# A minibinder for a TusA family sulfurtransferase

The target is a sulfurtransferase TusA family protein from an Elusimicrobiota bacterium.

Target sequence: MPEREKLDLGGVPCPANSARALLKLEMLDDGDELEVLLDDGEPAKNVPAAMSEAGHELVSSSRKGPGWVMVFRKSS

Starting binder: EQEEDEELEEEDDEDMEEFILEVLIRAAKNGNRAVFRKVVQKVLPKLERSGNPKLLKALTKLVNYLEKFKDKKK

Co-folded model of the target and the binder:
């Protein structure tokens, strides 16, 4: 089974949020997933953009309270 | 015998990850591009000494992202 790690970036501003998400996902194995909690607004735009630019896949996104839960998959 | 393996596993990756992340983020927020690049050059030898190829690859992608962030001026 692919492993899924969790990362809570609530209250974390750009660029720290994207940098944290990138590092955490890069340290996983190919095909593993990272579940990221993000504030709405800039974090919800910047983090998925940074992950896509790094070559990773957005698996899902959904609202969770005032923010978002997004799942990314590490791609080789 | 098993105690040695247990101790080695606990010391390394997460502390190094957090340290590198924090240093790079601060340099990207507080410094100009030249300062940021100097910080990267100081961090690279520590990563190479860690012998962690995933972290070194991750650093490369982090630097690329943070330099583009600096270019947009926020």
């Amino acid at each position: 089974m692919p492993e899924r790690e969790k990362l809570d970036l609530g209250g974390v501003p750009c660029p720290a949020n994207s940098a944290r998400a990138l590092l955490k996902l890069e340290m996983l194995d190919d095909g593993d997933e990272l579940e990221v909690l993000l504030d709405d607004g800039e974090p919800a735009k910047n983090v998925p953009a940074a992950m896509s630019e790094a070559g990773h896949e957005l698996v899902s996104s959904s609202r969770k309270g005032p923010g978002w839960v997004m799942v990314f998959r590490k791609s080789s | 015998e098993q105690e040695e393996d247990e101790e080695l596993e606990e010391e390394d990756d997460e502390d190094m990850e957090e340290f590198i992340l924090e240093v790079l983020i601060r340099a990207a927020k507080n410094g100009n591009r030249a300062v940021f690049r100097k910080v990267v050059q100081k961090v690279l030898p520590k990563l190479e000494r860690s012998g962690n190829p995933k972290l070194l690859k991750a650093l490369t992608k982090l630097v690329n992202y943070l330099e583009k962030f600096k270019d947009k001026k926020k």

All structures and binding outcomes here are computed predictions, not laboratory measurements.

## The helices facing the target

What does L21I+K54I do to the starting binder? L21 in helix 1 rests against the target's A19, R20 and L23, while K54 in helix 3 touches target M27 and forms a salt bridge with D29.

Prediction: The design is inferior by the score. I21 loses target A19 and I54 loses the salt bridge, and either loss could matter. The parent, meaning the best design so far, stays in place unless a superior design replaces it.

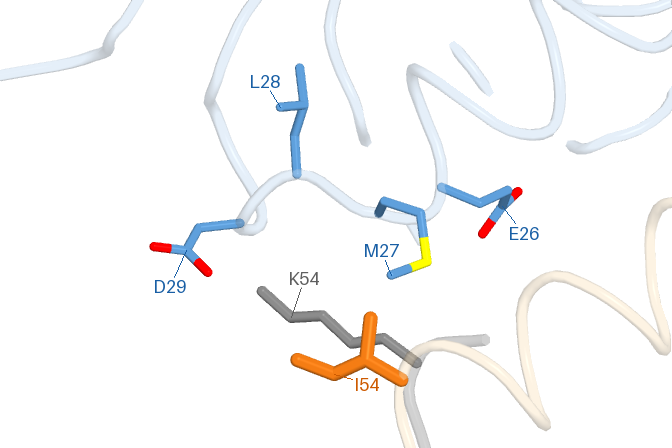
K54I near target M27 and D29, with the old side chain gray, the new one orange and target residues blue. In every panel, a dashed line is a polar contact in that particular model; some don't hold up in repeat predictions, and the text doesn't count them.

How does Y65F+K68S fare in helix 3? Y65 sits against target P15, S18, L22 and A50, hydrogen bonding to S18, and K68 forms a salt bridge with target E53.

Prediction: The score is essentially unchanged, so the parent stays. F65 keeps the ring's packing without the hydrogen bond, and S68 makes no lasting contact. Both polar interactions appear dispensable.

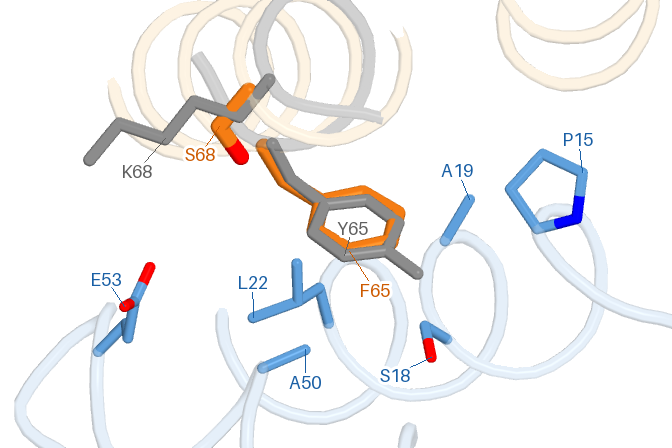
Y65F+K68S beside target P15, S18, L22 and E53.

Farther along helix 3, F69 touches target C14 and P15, while K70 has no regular partner. What follows from F69W+K70M?

Prediction: The pair is predicted to stabilize the complex and becomes part of the parent. W69 touches only P15, M70 stays off the target, and binder K57 gains contact with target E26. The broader ring may cover the proline better, but neither substitution is tested alone.

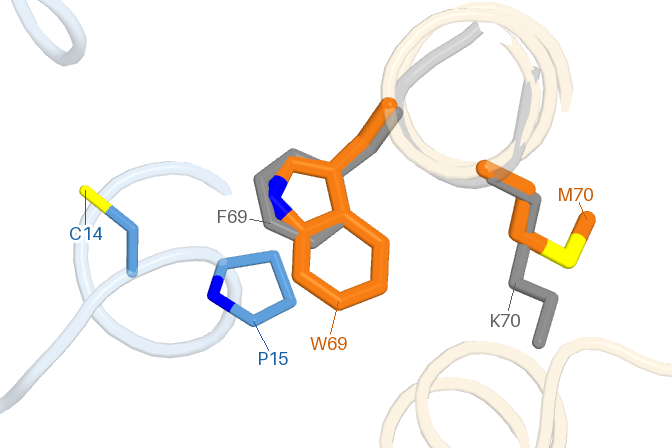
F69W+K70M with target C14 and P15.

## Around the target's P15, A19 and L22

In helix 3, A58 touches target E26, Y65 lies among target P15, S18, L22 and A50, and L66 also meets P15. What happens with A58V+Y65E+L66S?

Prediction: This design is far inferior by the score. It cannot be placed reliably on the target, so its contacts are unknown. Putting a charge and a small polar group on a largely nonpolar patch is a plausible cause.

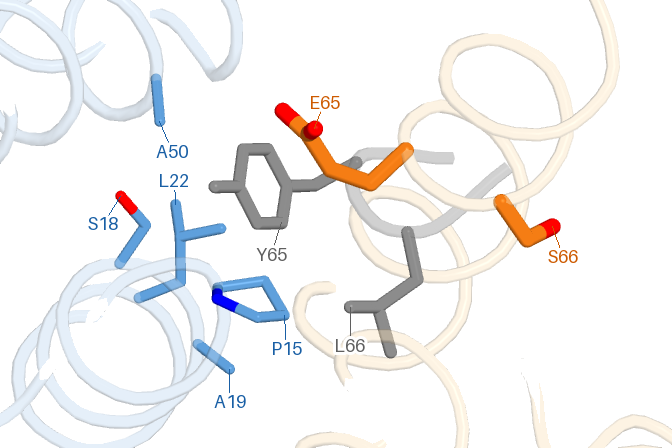
Y65E+L66S laid onto the parent's pose, near target P15, S18, L22 and A50.

What about I25R+N52Q+L62A? I25 in helix 1 covers target A16 and A19, loop residue N52 grazes target M27, and L62 in helix 3 meets target A19 and L22.

Prediction: The substitutions are predicted to destabilize the complex greatly. R25 retains only A16, Q52 leaves the target, and A62 scarcely reaches A19. Despite new contacts elsewhere, stripping hydrophobic cover from target A19 probably costs too much.

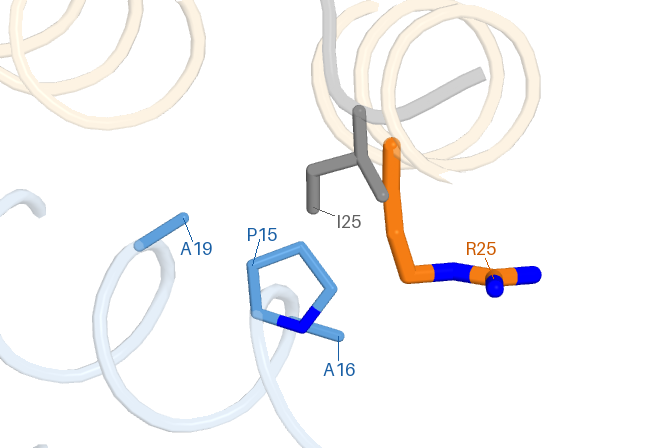
I25R beside target P15, A16 and A19.

Where does K54V+A58V+Y65N lead? In helix 3, K54 engages target M27 and D29, A58 touches target E26, and Y65 spans the target patch from P15 to A50.

Prediction: By the score, it is inferior to the parent. V54 loses the salt bridge and a hydrogen bond to M27's backbone, while V58 adds target L23. N65 still bonds to target S18 and touches L22 but gives up P15 and A50, suggesting that a hydrogen bond cannot replace the ring.

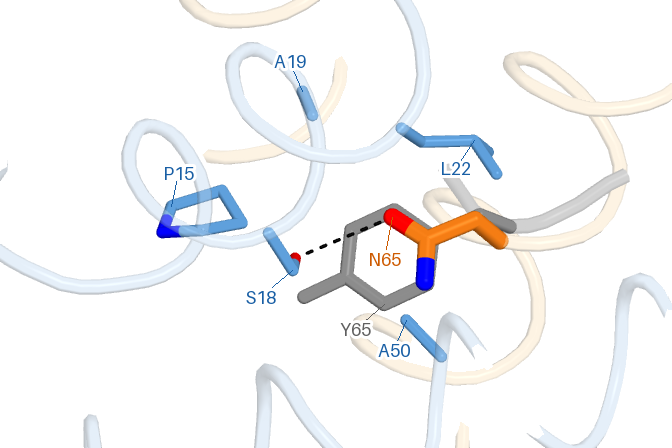
Y65N among target P15, S18, L22 and A50.

I25 in helix 1 touches target A16 and A19, and L55 in helix 3 touches target M27. How does the complex respond to I25A+L55A?

Prediction: The pair is predicted to destabilize it. A55 still reaches M27, but A25 loses A19, and contacts made by binder E17, K57 and L62 also drop away. Alanine likely leaves the interface underfilled.

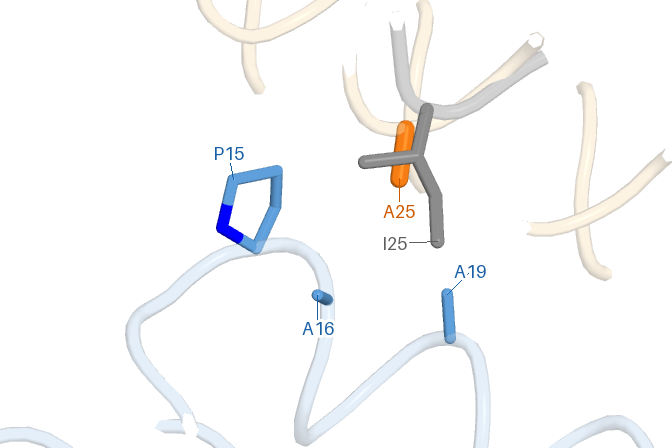
I25A facing target P15, A16 and A19.

What comes of N30S+Y65F? N30 in helix 1 has no steady partner, whereas Y65 lays its ring on the target and offers its hydroxyl to target S18.

Prediction: The design scores about level with the parent and is not kept. S30 remains off the target and F65 preserves the packing, again suggesting that the hydroxyl adds little.

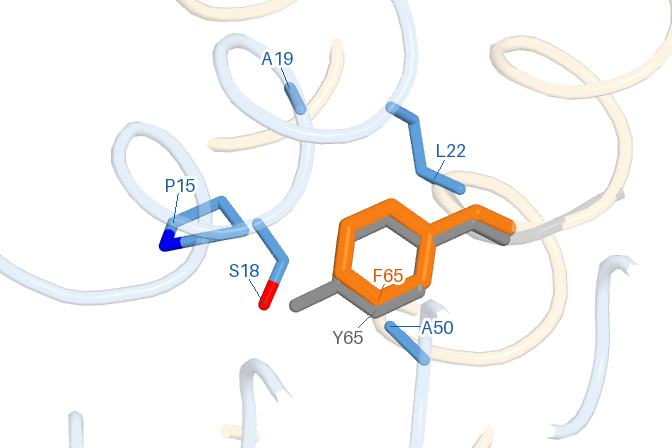
Y65F with target P15, S18, L22 and A50.

And L59V+Y65F? L59 in helix 3 makes no persistent target contact, while Y65 occupies its patch beside target S18.

Prediction: There is little change by the score, and the parent stands. V59 brushes target L23 and F65 adds target A19, while binder K57 and L62 lose target E26 and L22, respectively. Small gains and losses may cancel.

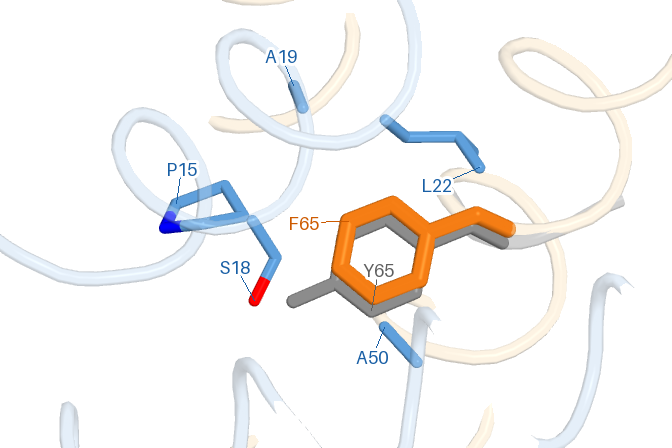
Y65F near target S18, A19 and L22.

## Helix 3 and its neighbours

What is the effect of E18Q+K57I+K68R? E18 in helix 1 has no steady contact in this parent. In helix 3, K57 touches target E26 and bonds to the backbone of target S76, and K68 pairs with target E53.

Prediction: Modelled stability stays about the same, and nothing is carried forward. Q18 remains unengaged, I57 keeps E26 without the hydrogen bond, and R68 preserves the salt bridge. The bond to S76 seems to matter little.

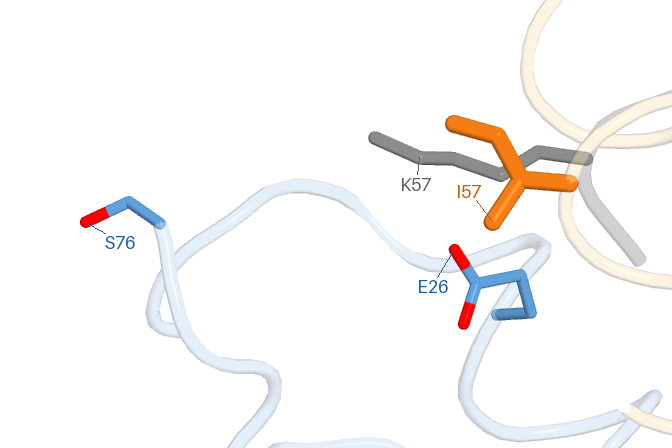
K57I beside target E26 and S76.

K29 in helix 1 and Y65 and L66 in helix 3 all touch target P15, with Y65 also reaching target S18, L22 and A50. What does K29R+Y65W+L66K do?

Prediction: It is predicted to destabilize the complex severely, and no dependable arrangement of the two chains emerges. Tryptophan may be too bulky here, or K66 may bring charge into a nonpolar contact, but there are no contacts to confirm either idea.

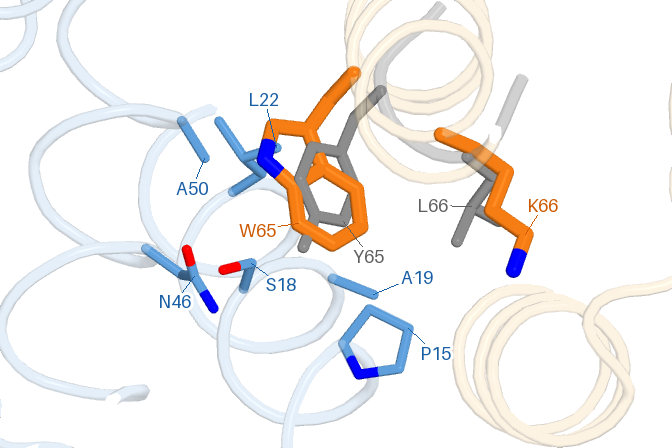
Y65W+L66K with target P15, S18, L22, N46 and A50.

How does K57N+K68Q compare? These helix 3 lysines reach the target, K57 at E26 and S76, and K68 at E53.

Prediction: It is roughly equal by the score, leaving the parent in place. N57 and Q68 only skim E26 and E53, so neither positive charge appears essential, perhaps because water competes for such interactions.

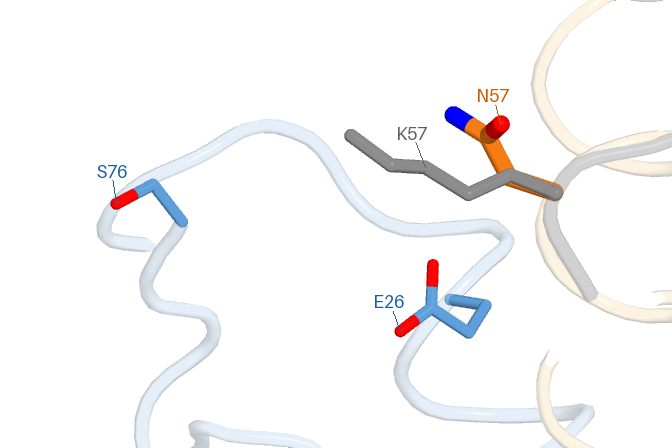
K57N near target E26 and S76.

What should we expect from E17M+K61D+Y65F? E17 in helix 1 touches target L23 and M27. In helix 3, K61 forms a salt bridge with target E26 and bonds to the backbone of target A54, while Y65 covers the patch around target S18.

Prediction: The design is superior by the score and becomes the parent. M17 rests on L23, F65 adds target A19, and D61 touches A54 and E26 despite the latter's like charge. Binder E14 gains a salt bridge to target K24, and binder E18 meets L23. Better seating of helix 1 may outweigh the repulsion, though no single substitution can claim the gain.

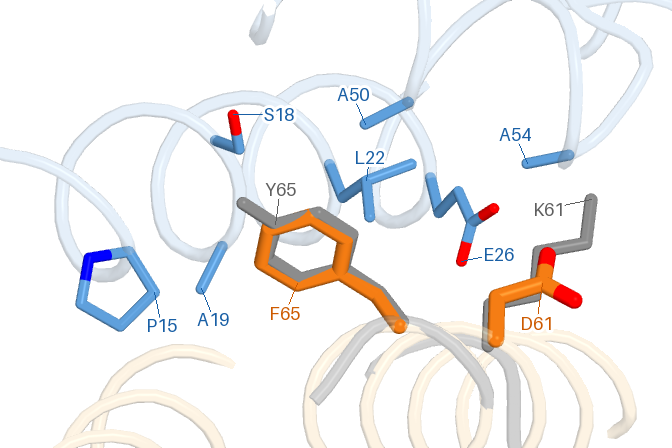
K61D+Y65F with target P15, A19, L22, E26 and A54.

D61 now lies against target E26 and A54, while I20 in helix 1 and V35 in helix 2 lack steady target contacts. What does I20V+V35E+D61K bring?

Prediction: The combination is predicted to destabilize the complex. K61 recovers its salt bridge and backbone bond, but binder K57 loses its own bridge to E26, and binder E18 and L62 lose packing. The lysines may compete for E26, while V20 and E35, still off the target, could disturb the binder's fold.

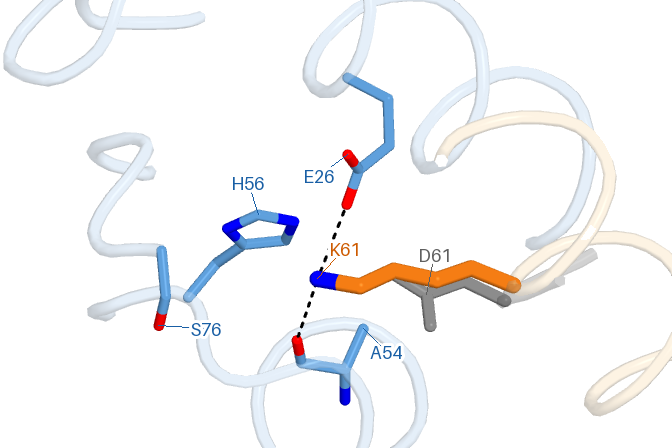
D61K beside target E26, A54 and H56.

## Around the target's L23 and E26

In helix 1, E14 pairs with target K24 and touches M27, and K29 leans on target P15. How does E14W+K29M turn out?

Prediction: The result is inferior by the score. W14 touches target L23 and M27 without the salt bridge, and M29 keeps P15. Binder K54 and L55 both lose M27, so the large ring may displace useful contacts.

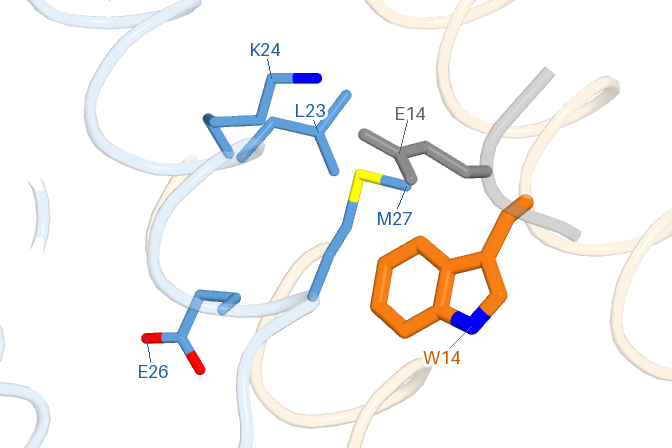
E14W facing target L23, K24 and M27.

What changes with L21F+L66V? L21 in helix 1 contacts target A19, R20 and L23, and L66 in helix 3 contacts target P15.

Prediction: Together they are predicted to destabilize the complex. F21 loses R20, V66 no longer holds P15, and binder L62 slips off target L22 and L23. Shape seems to matter even when the side chains remain hydrophobic.

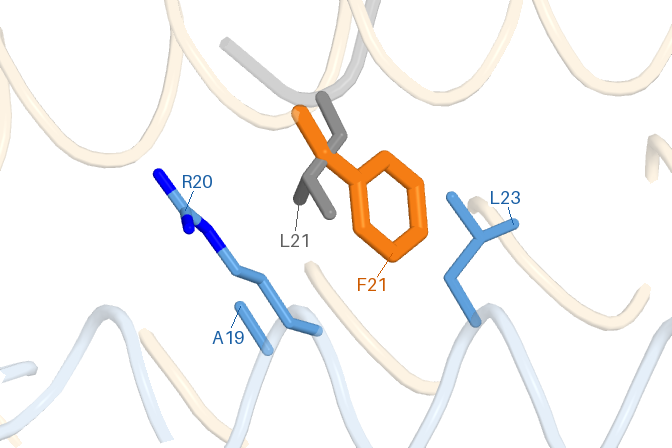
L21F against target A19, R20 and L23.

In helix 1, D13 grazes target M27 and M17 touches target L23, while L62 in helix 3 sits among target A19, L22 and L23. What results from D13A+M17L+L62R?

Prediction: By the score, the design is greatly inferior. A13 leaves the target, L17 makes only glancing contacts, and binder D61 and K68 lose target E26 and E53. R62 keeps the leucine's neighbours, so the likely cost is a charge buried among nonpolar side chains.

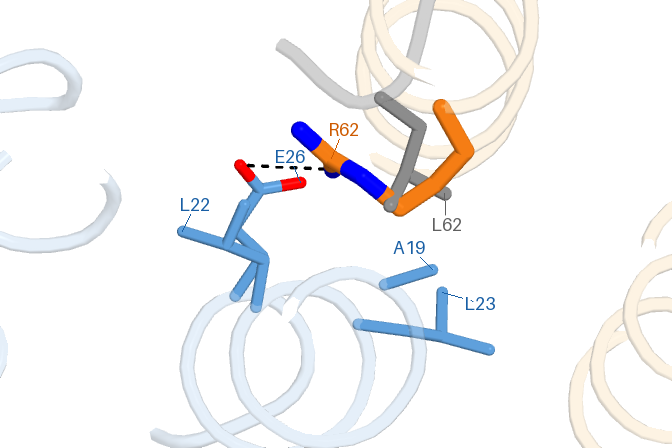
L62R among target A19, L22, L23 and E26.

How does R26P+D61K fare? Binder R26 in helix 1 has no lasting target contact, and D61 in helix 3 adjoins target E26 and A54.

Prediction: It is inferior to the parent by the score. Binder P26 stays off the target, and K61 again bridges to target E26 as binder K57 loses that bridge and binder E18 and L62 lose packing. The recurrence suggests that aspartate suits this parent, although proline could itself disrupt helix 1.

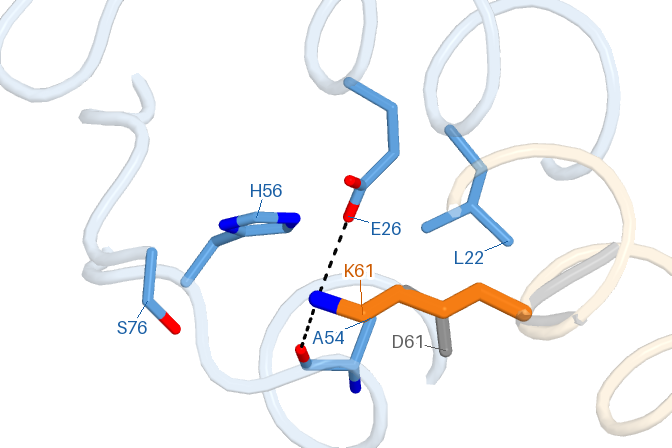
D61K near target L22, E26 and A54.

## The whole interface

The best design carries E17M+K61D+Y65F+F69W+K70M. It is far superior to the start by the score, and its interface is predicted with confidence.

Final binder: EQEEDEELEEEDDEDMMEFILEVLIRAAKNGNRAVFRKVVQKVLPKLERSGNPKLLKALTDLVNFLEKWMDKKK

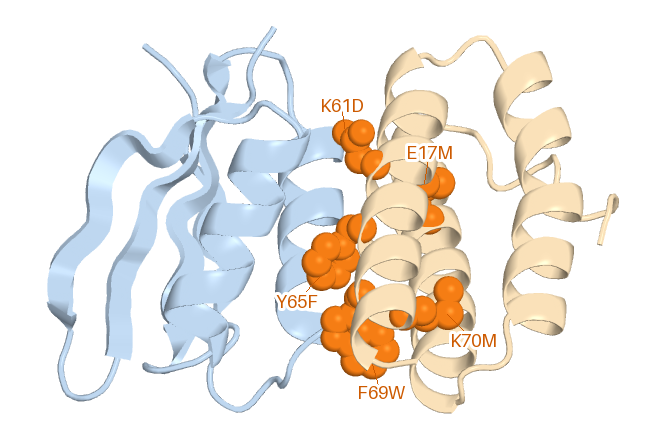
The final complex, with the target pale blue, the binder pale orange and side chains that differ from the start as orange spheres.

The predictions favor close hydrophobic cover of the target's P15, A16, A19, L22 and L23. Binder L21, I25, L62 and L66 supply medium-sized aliphatic side chains, and position 65 supplies a ring, with phenylalanine and tyrosine about equal. Binder W69 on target P15 and M17 on target L23 belong to favored combinations, though neither is isolated.

Around this core, the predictions favor keeping binder E14 near target K24 and binder K54 near target D29, and they lean toward D61 over lysine, all on the evidence of combined substitutions. Binder positions 57 and 68 tolerate change. The designs to avoid, by these predictions, put charge into the core, shrink or overfill its side chains, or risk the binder's fold with changes such as a proline inside a helix.